The target is a DUF433 domain-containing protein from Cyanophyceae: MITKELRQELLTLSPEEKTEIIQLLDGINKTPEVVGGAARIRNTRIPVWSLLQSRQMGANDLEILEAYPGLTQTDLNNAWFYAETFPAEIDLAIADNQAD

The starting binder is a nanobody (VHH): DVQLVESGGGLVNPGGSLRLSCAASGRTFGIPARGWFRQAPGKEREFVVAINQQSSTLDAVSLEGRFTISRDNAKNTVYLQINSLRPEDTAVYYCASGPFFDRFFADIETDLHYWGQGTLVTVSS

The predicted pose of the binder on its target:
Amino acid sequence: MITKELRQELLTLSPEEKTEIIQLLDGINKTPEVVGGAARIRNTRIPVWSLLQSRQMGANDLEILEAYPGLTQTDLNNAWFYAETFPAEIDLAIADNQAD
Amino acid sequence: DVQLVESGGGLVNPGGSLRLSCAASGRTFGIPARGWFRQAPGKEREFVVAINQQSSTLDAVSLEGRFTISRDNAKNTVYLQINSLRPEDTAVYYCASGPFFDRFFADIETDLHYWGQGTLVTVSS
């Protein structure tokens, strides 16, 4: 249950701010049986860690959008925000996928 | 615009070895994961071996390690080394690519989604 204070702040949002928050909250999901429960874009199999890894390997946003059919720039923006918020989670997922 | 072209197929004797190549061209920078599949006559296409964006590999357990993937990034090419060939290895071999797959939680047929035309390997009986 969200706090009274958070609930009150959410009620003060502009229509534009409400739309942005809904897009963020719907845009990143965790599901135990999908990609090991990693944070993923919407209901896709595309984990945030793979997008961050692509960026670290030198891909720009346009190249990433071309590599992942069905992604949008909003999806990438959500991924970048998520990774900035939870960098240790993303770093660990990337490290777990490295060869020995 | 991504293109994958397999080569190196042909007729080989049982017990022999063969190396297949898959050259990639076009906008391939963002799709470093590669895999090999095969389809025997009258059967469903099946996974053989793959290599992900960080060079971790995944093999089909039933193939007993006879199939090895490697890559040459300078040539944008991946290879399939097939050893101890058997008549049941007769199939069309397909190269596939994608942006990633998870080392532990892959769904390789979904995660790789650009496909080549295939190259035929025939093992005489």
């Amino acid at each position: 249950m969200i706090t009274k204070e958070l609930r009150q702040e959410l009620l003060t949002l502009s229509p534009e701010e409400k739309t942005e928050i809904i897009q963020l909250l719907d845009g990143i999901n965790k599901t135990p049986e999908v990609v090991g429960g990693a944070a993923r874009i919407r209901n896709t199999r595309i984990p945030v860690w793979s997008l961050l890894q692509s960026r670290q390997m030198g891909a720009n946003d346009l190249e990433i959008l071309e590599a992942y059919p069905g992604l949008t720039q909003t999806d990438l923006n959500n991924a970048w925000f998520y990774a900035e918020t939870f960098p240790a989670e993303i770093d660990l997922a990337i490290a777990d996928n490295q060869a020995d | 615009d991504v293109q994958l072209v397999e080569s190196g197929g042909g007729l080989v004797n049982p017990g022999g070895s063969l190396r297949l190549s898959c050259a990639a061209s076009g906008r391939t920078f963002g799709i470093p994961a590669r895999g090999w599949f095969r389809q025997a006559p009258g059967k469903e296409r099946e996974f053989v071996v793959a290599i992900n964006q960080q060079s971790s590999t995944l093999d089909a357990v039933s193939l007993e390690g006879r199939f090895t993937i490697s890559r040459d990034n300078a040539k944008n090419t991946v290879y399939l080394q097939i050893n101890s060939l058997r008549p049941e290895d007769t199939a069309v071999y397909y190269c596939a690519s994608g942006p990633f797959f998870d080392r532990f939680f892959a769904d390789i047929e979904t995660d790789l989604h650009y496909w080549g035309q295939g190259t035929l390997v025939t093992v005489s009986s």

The site combines helical target residues, among them Trp49, Gln53, Met57, Glu66, Ala67 and Asn97, with loops bearing Val35, Arg45, Pro47, Tyr68 and Asp100. The binder meets it with all three CDR loops, chiefly CDR3. Numbering runs sequentially along each chain and follows no antibody scheme, and every substitution is in the binder. All structures and binding outcomes here are computed, and none is measured.

Arg27Pro+Ile31Phe+Pro32Met, placed in CDR1 of the starting design, shifts predicted binding favorably. Ile31 rests only on target Ala67, whereas the larger Phe31 also covers target Ser54, Met57 and Ala59. Pro27 stays against target Glu66 without the arginine's salt bridge, and Met32 finds no lasting contact. Broader coverage of a mostly nonpolar patch may explain the gain, though no substitution is isolated. All three are carried forward.

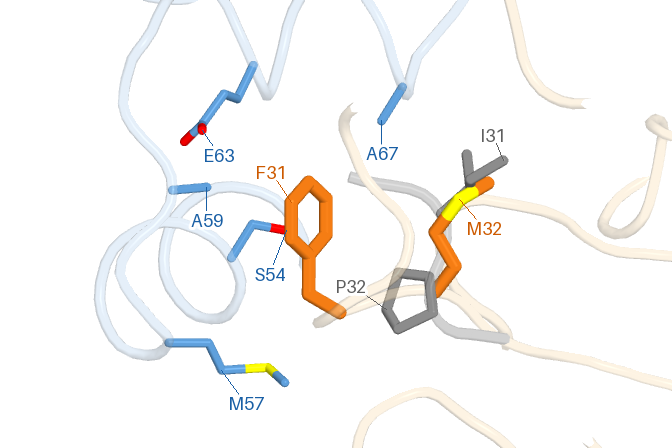
Ile31Phe and Pro32Met near target Ser54, Met57, Ala59 and Ala67, with the old binder overlaid on the new pose, old side chains gray, new ones orange and target residues blue. Each close-up shows one of several predicted models, with close polar atoms joined by dashes; a bond that most other predictions lack is treated as absent in the text.

Modeling suggests that with Phe101Leu+Arg103Lys in CDR3, the binder loses affinity relative to the best design so far. Arg103 pairs with target Asp100 and hydrogen-bonds to the backbone of target Gln98, while Lys103 turns toward target Asp96. Leu101 only grazes the target, as Phe101 does, but neighboring Asp102 leaves target Trp49. Either substitution could be responsible.

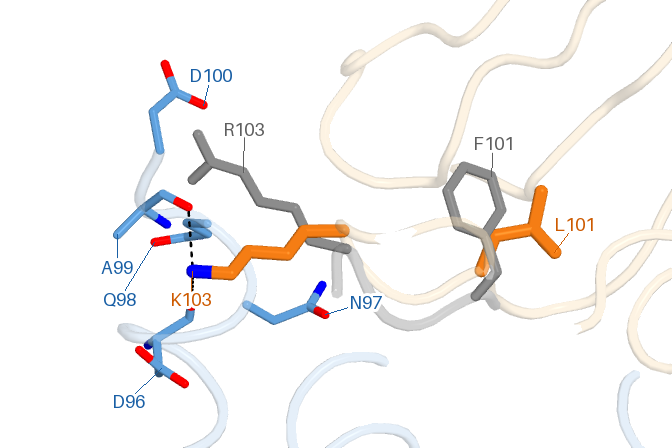
Phe101Leu and Arg103Lys beside target Asp96 through Asp100.

In the Gln54Ser+Leu58Lys+Arg103Lys variant, predicted recognition is poorer. In CDR2, Ser54 replaces packing against target Gln53 with a hydrogen bond, and position 58 makes no stable contact with either side chain. Lys103 lacks the salt bridge to target Asp100, and the binder's CDR3 loses packing against target Trp49, Tyr68 and Asp96.

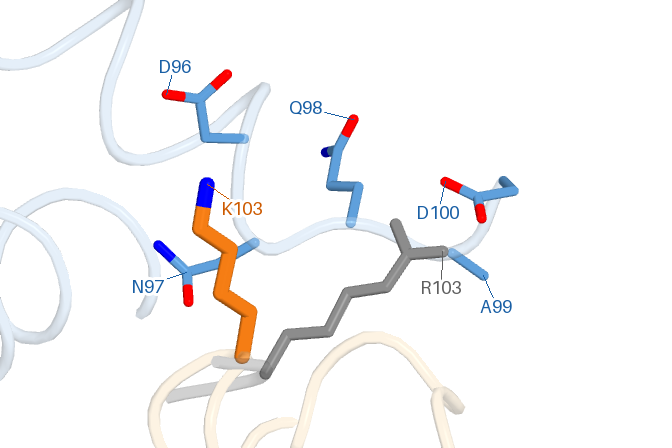
Arg103Lys beside target Asp96 through Asp100.

Phe101Asn is a large predicted loss for binding, leaving no reliable model of the complex. Phe101 only brushes target Trp49 and Asn97, so its contacts do not explain this. The ring may support the shape of CDR3 in a way a small polar amide cannot.

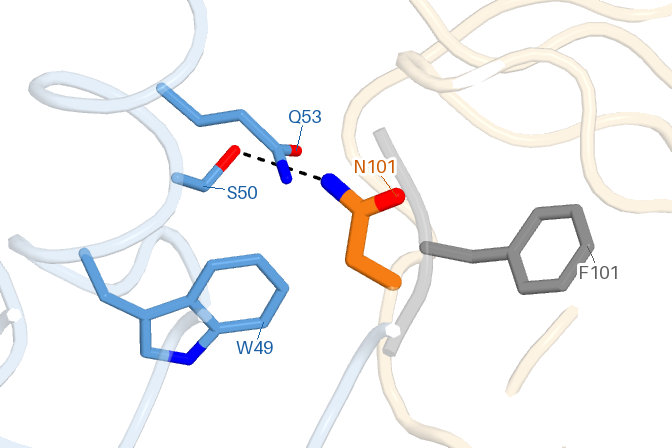
Phe101Asn near target Trp49, Ser50 and Gln53.

The Phe100Tyr+Asp102Tyr+Arg103Lys variant's computed affinity probably sinks below that of the best design so far. Phe100 nestles among target Ile46, Pro47, Ser50 and Tyr68, but Tyr100 keeps only Pro47 of these and shifts toward target Val35 and Trp49. Tyr102 moves from target Trp49 to Gly36, and Lys103 bonds only to the backbone of target Asp96. The added bulk may displace the loop.

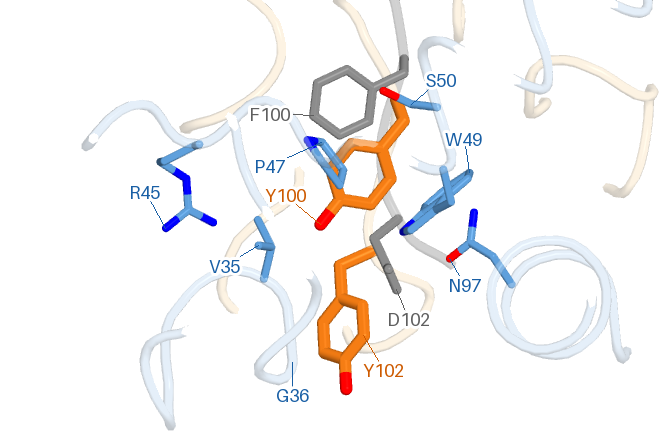
Phe100Tyr and Asp102Tyr near target Val35, Gly36, Pro47 and Trp49.

Phe100Met, placed in the best design so far, shifts predicted binding very unfavorably, and no convincing pose remains. Methionine is also hydrophobic, which suggests that the surface between target Pro47 and Tyr68 needs the flat, rigid shape of the phenyl ring.

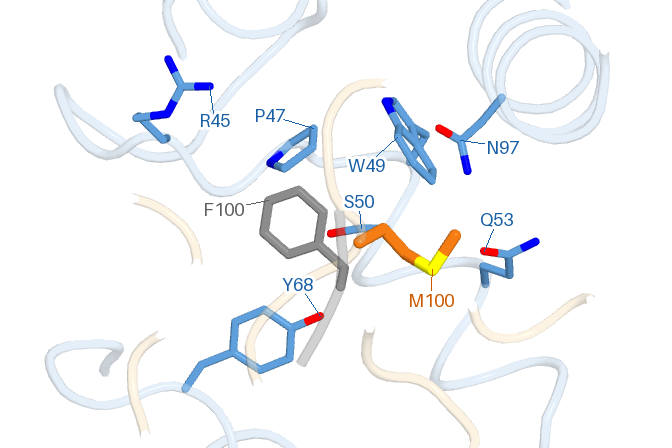
Phe100Met near target Pro47, Trp49, Ser50 and Tyr68.

Modeling suggests that with Asp111Glu in CDR3, the binder roughly retains its affinity. Both carboxylates form a salt bridge with target Arg45, whose flexible side chain can presumably accommodate the extra methylene. Asp111 is kept.

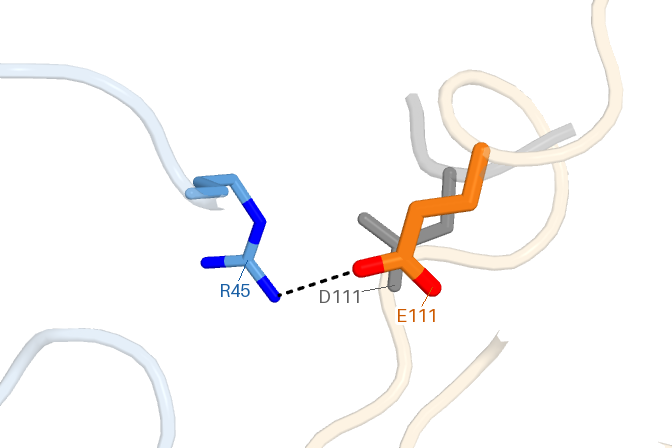
Asp111Glu beside target Arg45.

In the Thr28Ser+Asp102Ile+Phe104Leu variant, predicted recognition is far poorer, and the binder cannot be placed with confidence. Thr28 in CDR1 hardly reaches target Glu63, whereas Asp102 and Phe104 lie against target Trp49 and Asp96, respectively. The CDR3 substitutions are thus the likelier causes, but their effects cannot be separated.

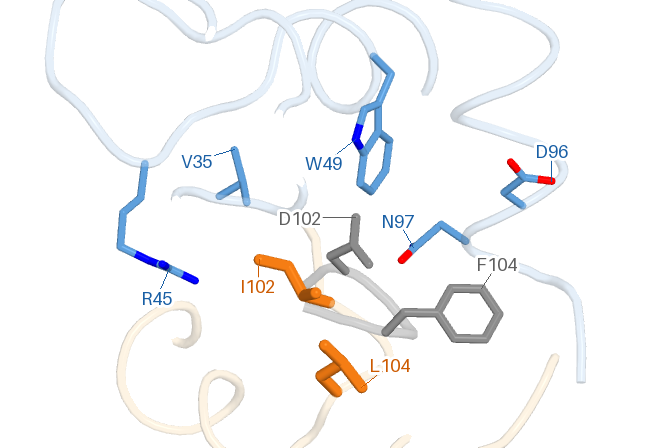
Asp102Ile and Phe104Leu near target Trp49, Asp96 and Asn97.

Thr28Arg+Asp102Asn+Asp107Glu is a predicted loss for binding. Glu107 in CDR3 forms a salt bridge with target Arg45, which Asp107 only skims, and Arg28 remains peripheral. Asn102, however, leaves target Trp49 for Asn97, and binder Phe100 loses target Ile46 and Tyr68. The new ion pair apparently cannot offset looser central packing.

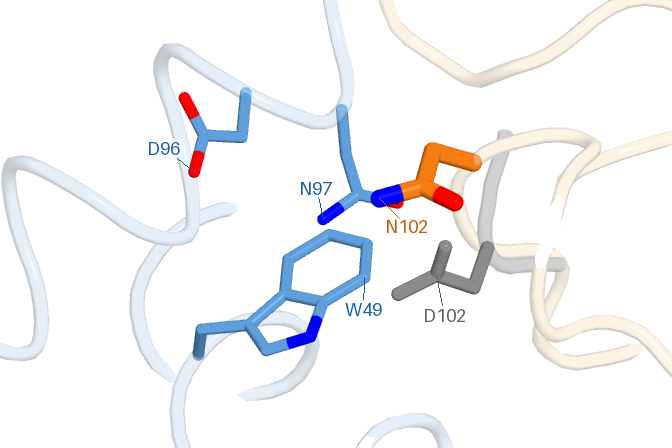
Asp102Asn near target Trp49, Asp96 and Asn97.

The Phe105Glu+Tyr114Asp variant's computed affinity probably falls below that of the best design so far. Like Phe105, Glu105 lies on target Val35 and Gly36 and bonds through its backbone to target Arg45, and it adds a hydrogen bond to Gly36. Asp114, at the end of CDR3, lacks the tyrosine's bond to the backbone of target Glu66. The cost may come from putting charge on a nonpolar patch, or near an acidic target residue.

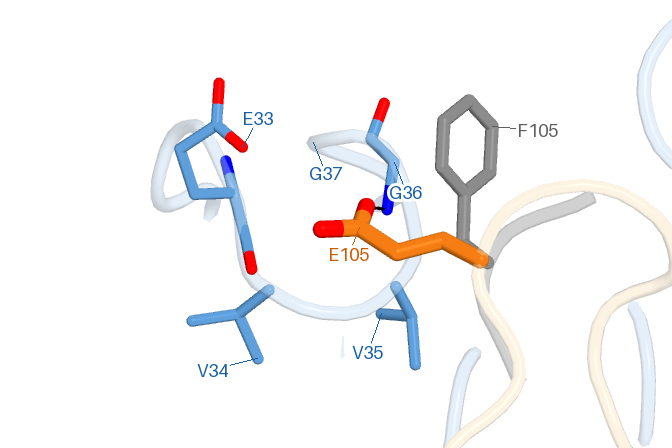
Phe105Glu beside target Glu33 through Gly37.

Ser55Arg+Arg103Glu shifts predicted binding very unfavorably and yields no dependable pose. Ser55 in CDR2 scarcely meets target Ala99, while Arg103 is paired with target Asp100. Reversing that charge near target Asp96 and Asp100 should be repulsive, although the bulky Arg55 may contribute too.

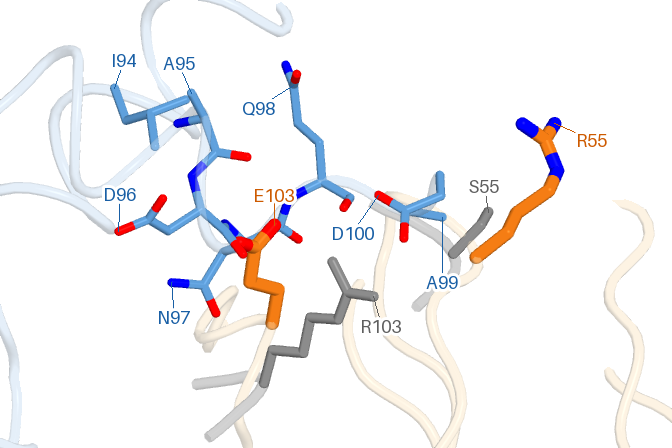
Ser55Arg and Arg103Glu near target Ile94 through Asp100, with the variant overlaid on the earlier design's pose.

Modeling suggests that with Phe105Met, the binder loses affinity. Met105 gives up the packing on target Val35 and Gly36 and the backbone bond to target Arg45, which it now only grazes. Glycine leaves the target backbone exposed, and a flat ring probably covers it better than a flexible chain does.

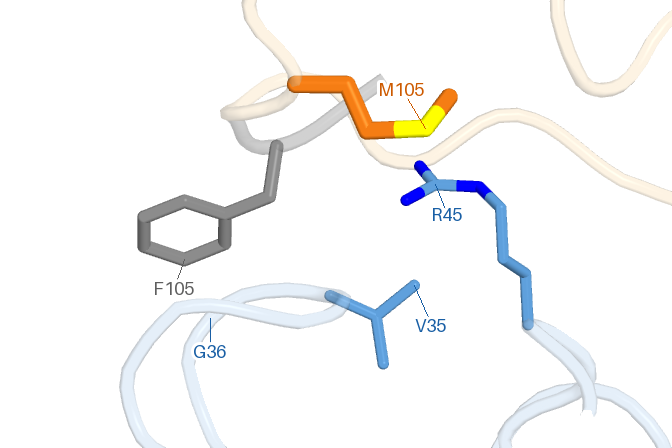
Phe105Met near target Val35, Gly36 and Arg45.

In the Phe31Ile+Asp102Ser variant, predicted recognition is poorer. The restored Ile31 touches target Ser54, Ala59 and Ala67 but falls short of Met57. Ser102 exchanges packing on target Trp49 for a hydrogen bond to target Asn97. The result fits a preference for Phe31, Asp102 or both.

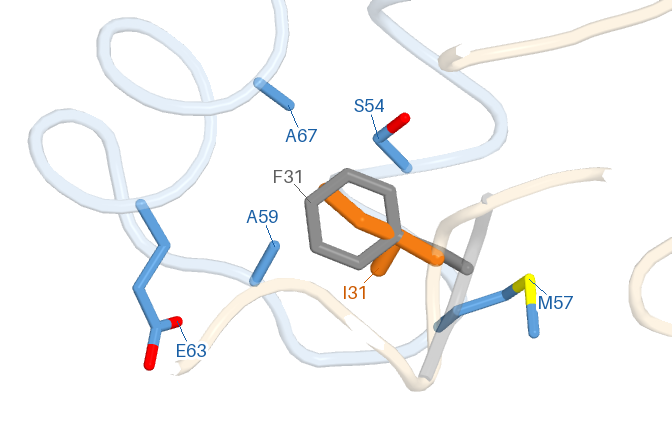
Phe31Ile near target Ser54, Met57, Ala59 and Ala67.

Phe105Asp is a predicted loss for binding. Asp105 gains a salt bridge with target Arg45 but abandons target Val35 and Gly36. An exposed ion pair seems a poor exchange for the surface that the ring buries.

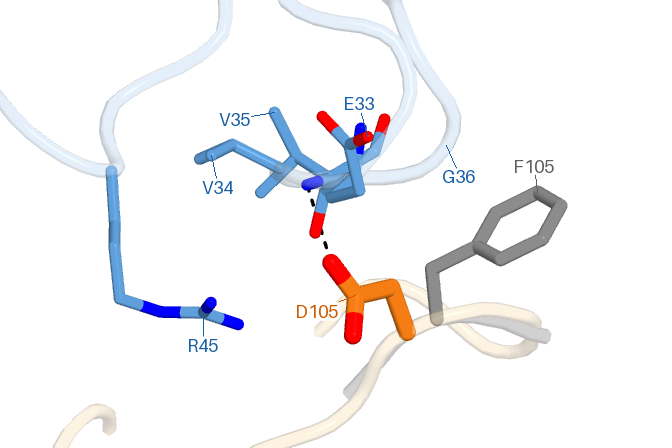
Phe105Asp near target Val35, Gly36 and Arg45.

The Gln54Ser+Arg103Lys variant's computed affinity probably rises above that of the best design so far. Binder Ser54 hydrogen-bonds to target Gln53 while staying against target Gln98. Here Lys103 preserves the arginine's contacts with target Asn97, Gln98 and Asp100, so the serine's bond is a plausible source of the gain. The same pair fares worse when joined by Leu58Lys, which implicates that substitution even though it lies off the interface. Ser54 and Lys103 are carried forward.

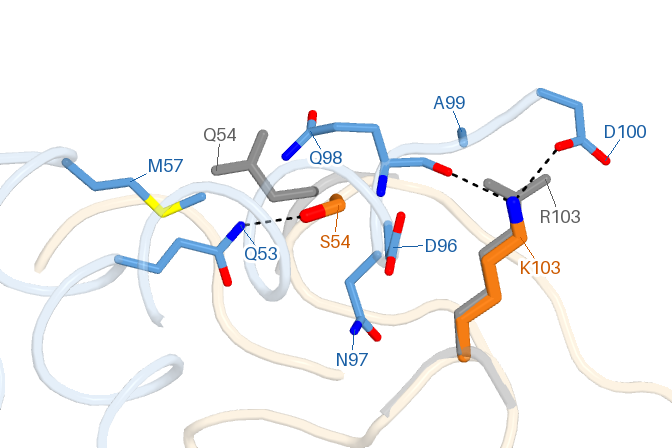
Gln54Ser and Arg103Lys near target Gln53, Met57 and Asp96 through Asp100.

Tyr114Val, placed in this new best design, shifts predicted binding favorably. Tyr114 hydrogen-bonds to the backbone of target Glu66 and Ala67, whereas Val114 makes no lasting contact. The contacts do not explain the gain, though a β-branched residue may suit the base of CDR3. Val114 is kept.

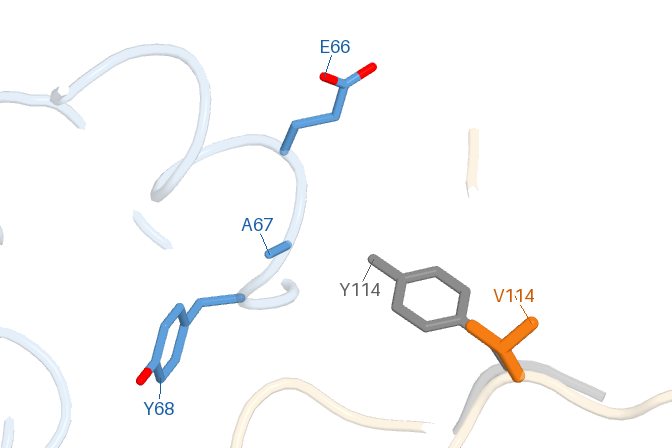
Tyr114Val near target Glu66, Ala67 and Tyr68.

The best design overall is Arg27Pro+Ile31Phe+Pro32Met+Gln54Ser+Arg103Lys+Tyr114Val. It is predicted to bind far better than the starting design, with moderate confidence in the modeled interface. Its sequence is: DVQLVESGGGLVNPGGSLRLSCAASGPTFGFMARGWFRQAPGKEREFVVAINQSSSTLDAVSLEGRFTISRDNAKNTVYLQINSLRPEDTAVYYCASGPFFDKFFADIETDLHVWGQGTLVTVSS

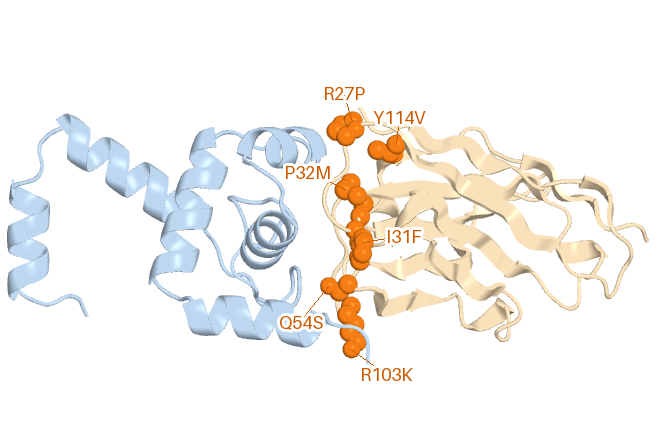
The whole final complex, with the target pale blue, the binder pale orange and side chains that differ from the start as orange spheres.

Against this target, the predictions favor an interface carried by an aromatic CDR3. Binder Phe100 fits among target Ile46, Pro47 and Tyr68, Phe105 covers target Val35 and Gly36, and Phe101 matters despite little direct contact. Asp102 and Phe104 are best retained, although neither is varied alone. Charges complement this packing, with a cation at binder position 103 for target Asp100 and either acid at 111 for target Arg45.

At the edges, the models favor a small hydrogen-bonding serine at binder position 54, valine at 114, and a CDR1 that presents a ring to target Ser54, Ala59 and Ala67. That ring is Phe31 at first and Phe29 in the final model. They disfavor methionine or acids in place of the contacting rings, a polar residue at 101, lysine at 58 and probably an acid at 103. New salt bridges and hydrogen bonds generally fail to improve predicted binding when they come at the expense of CDR3 packing.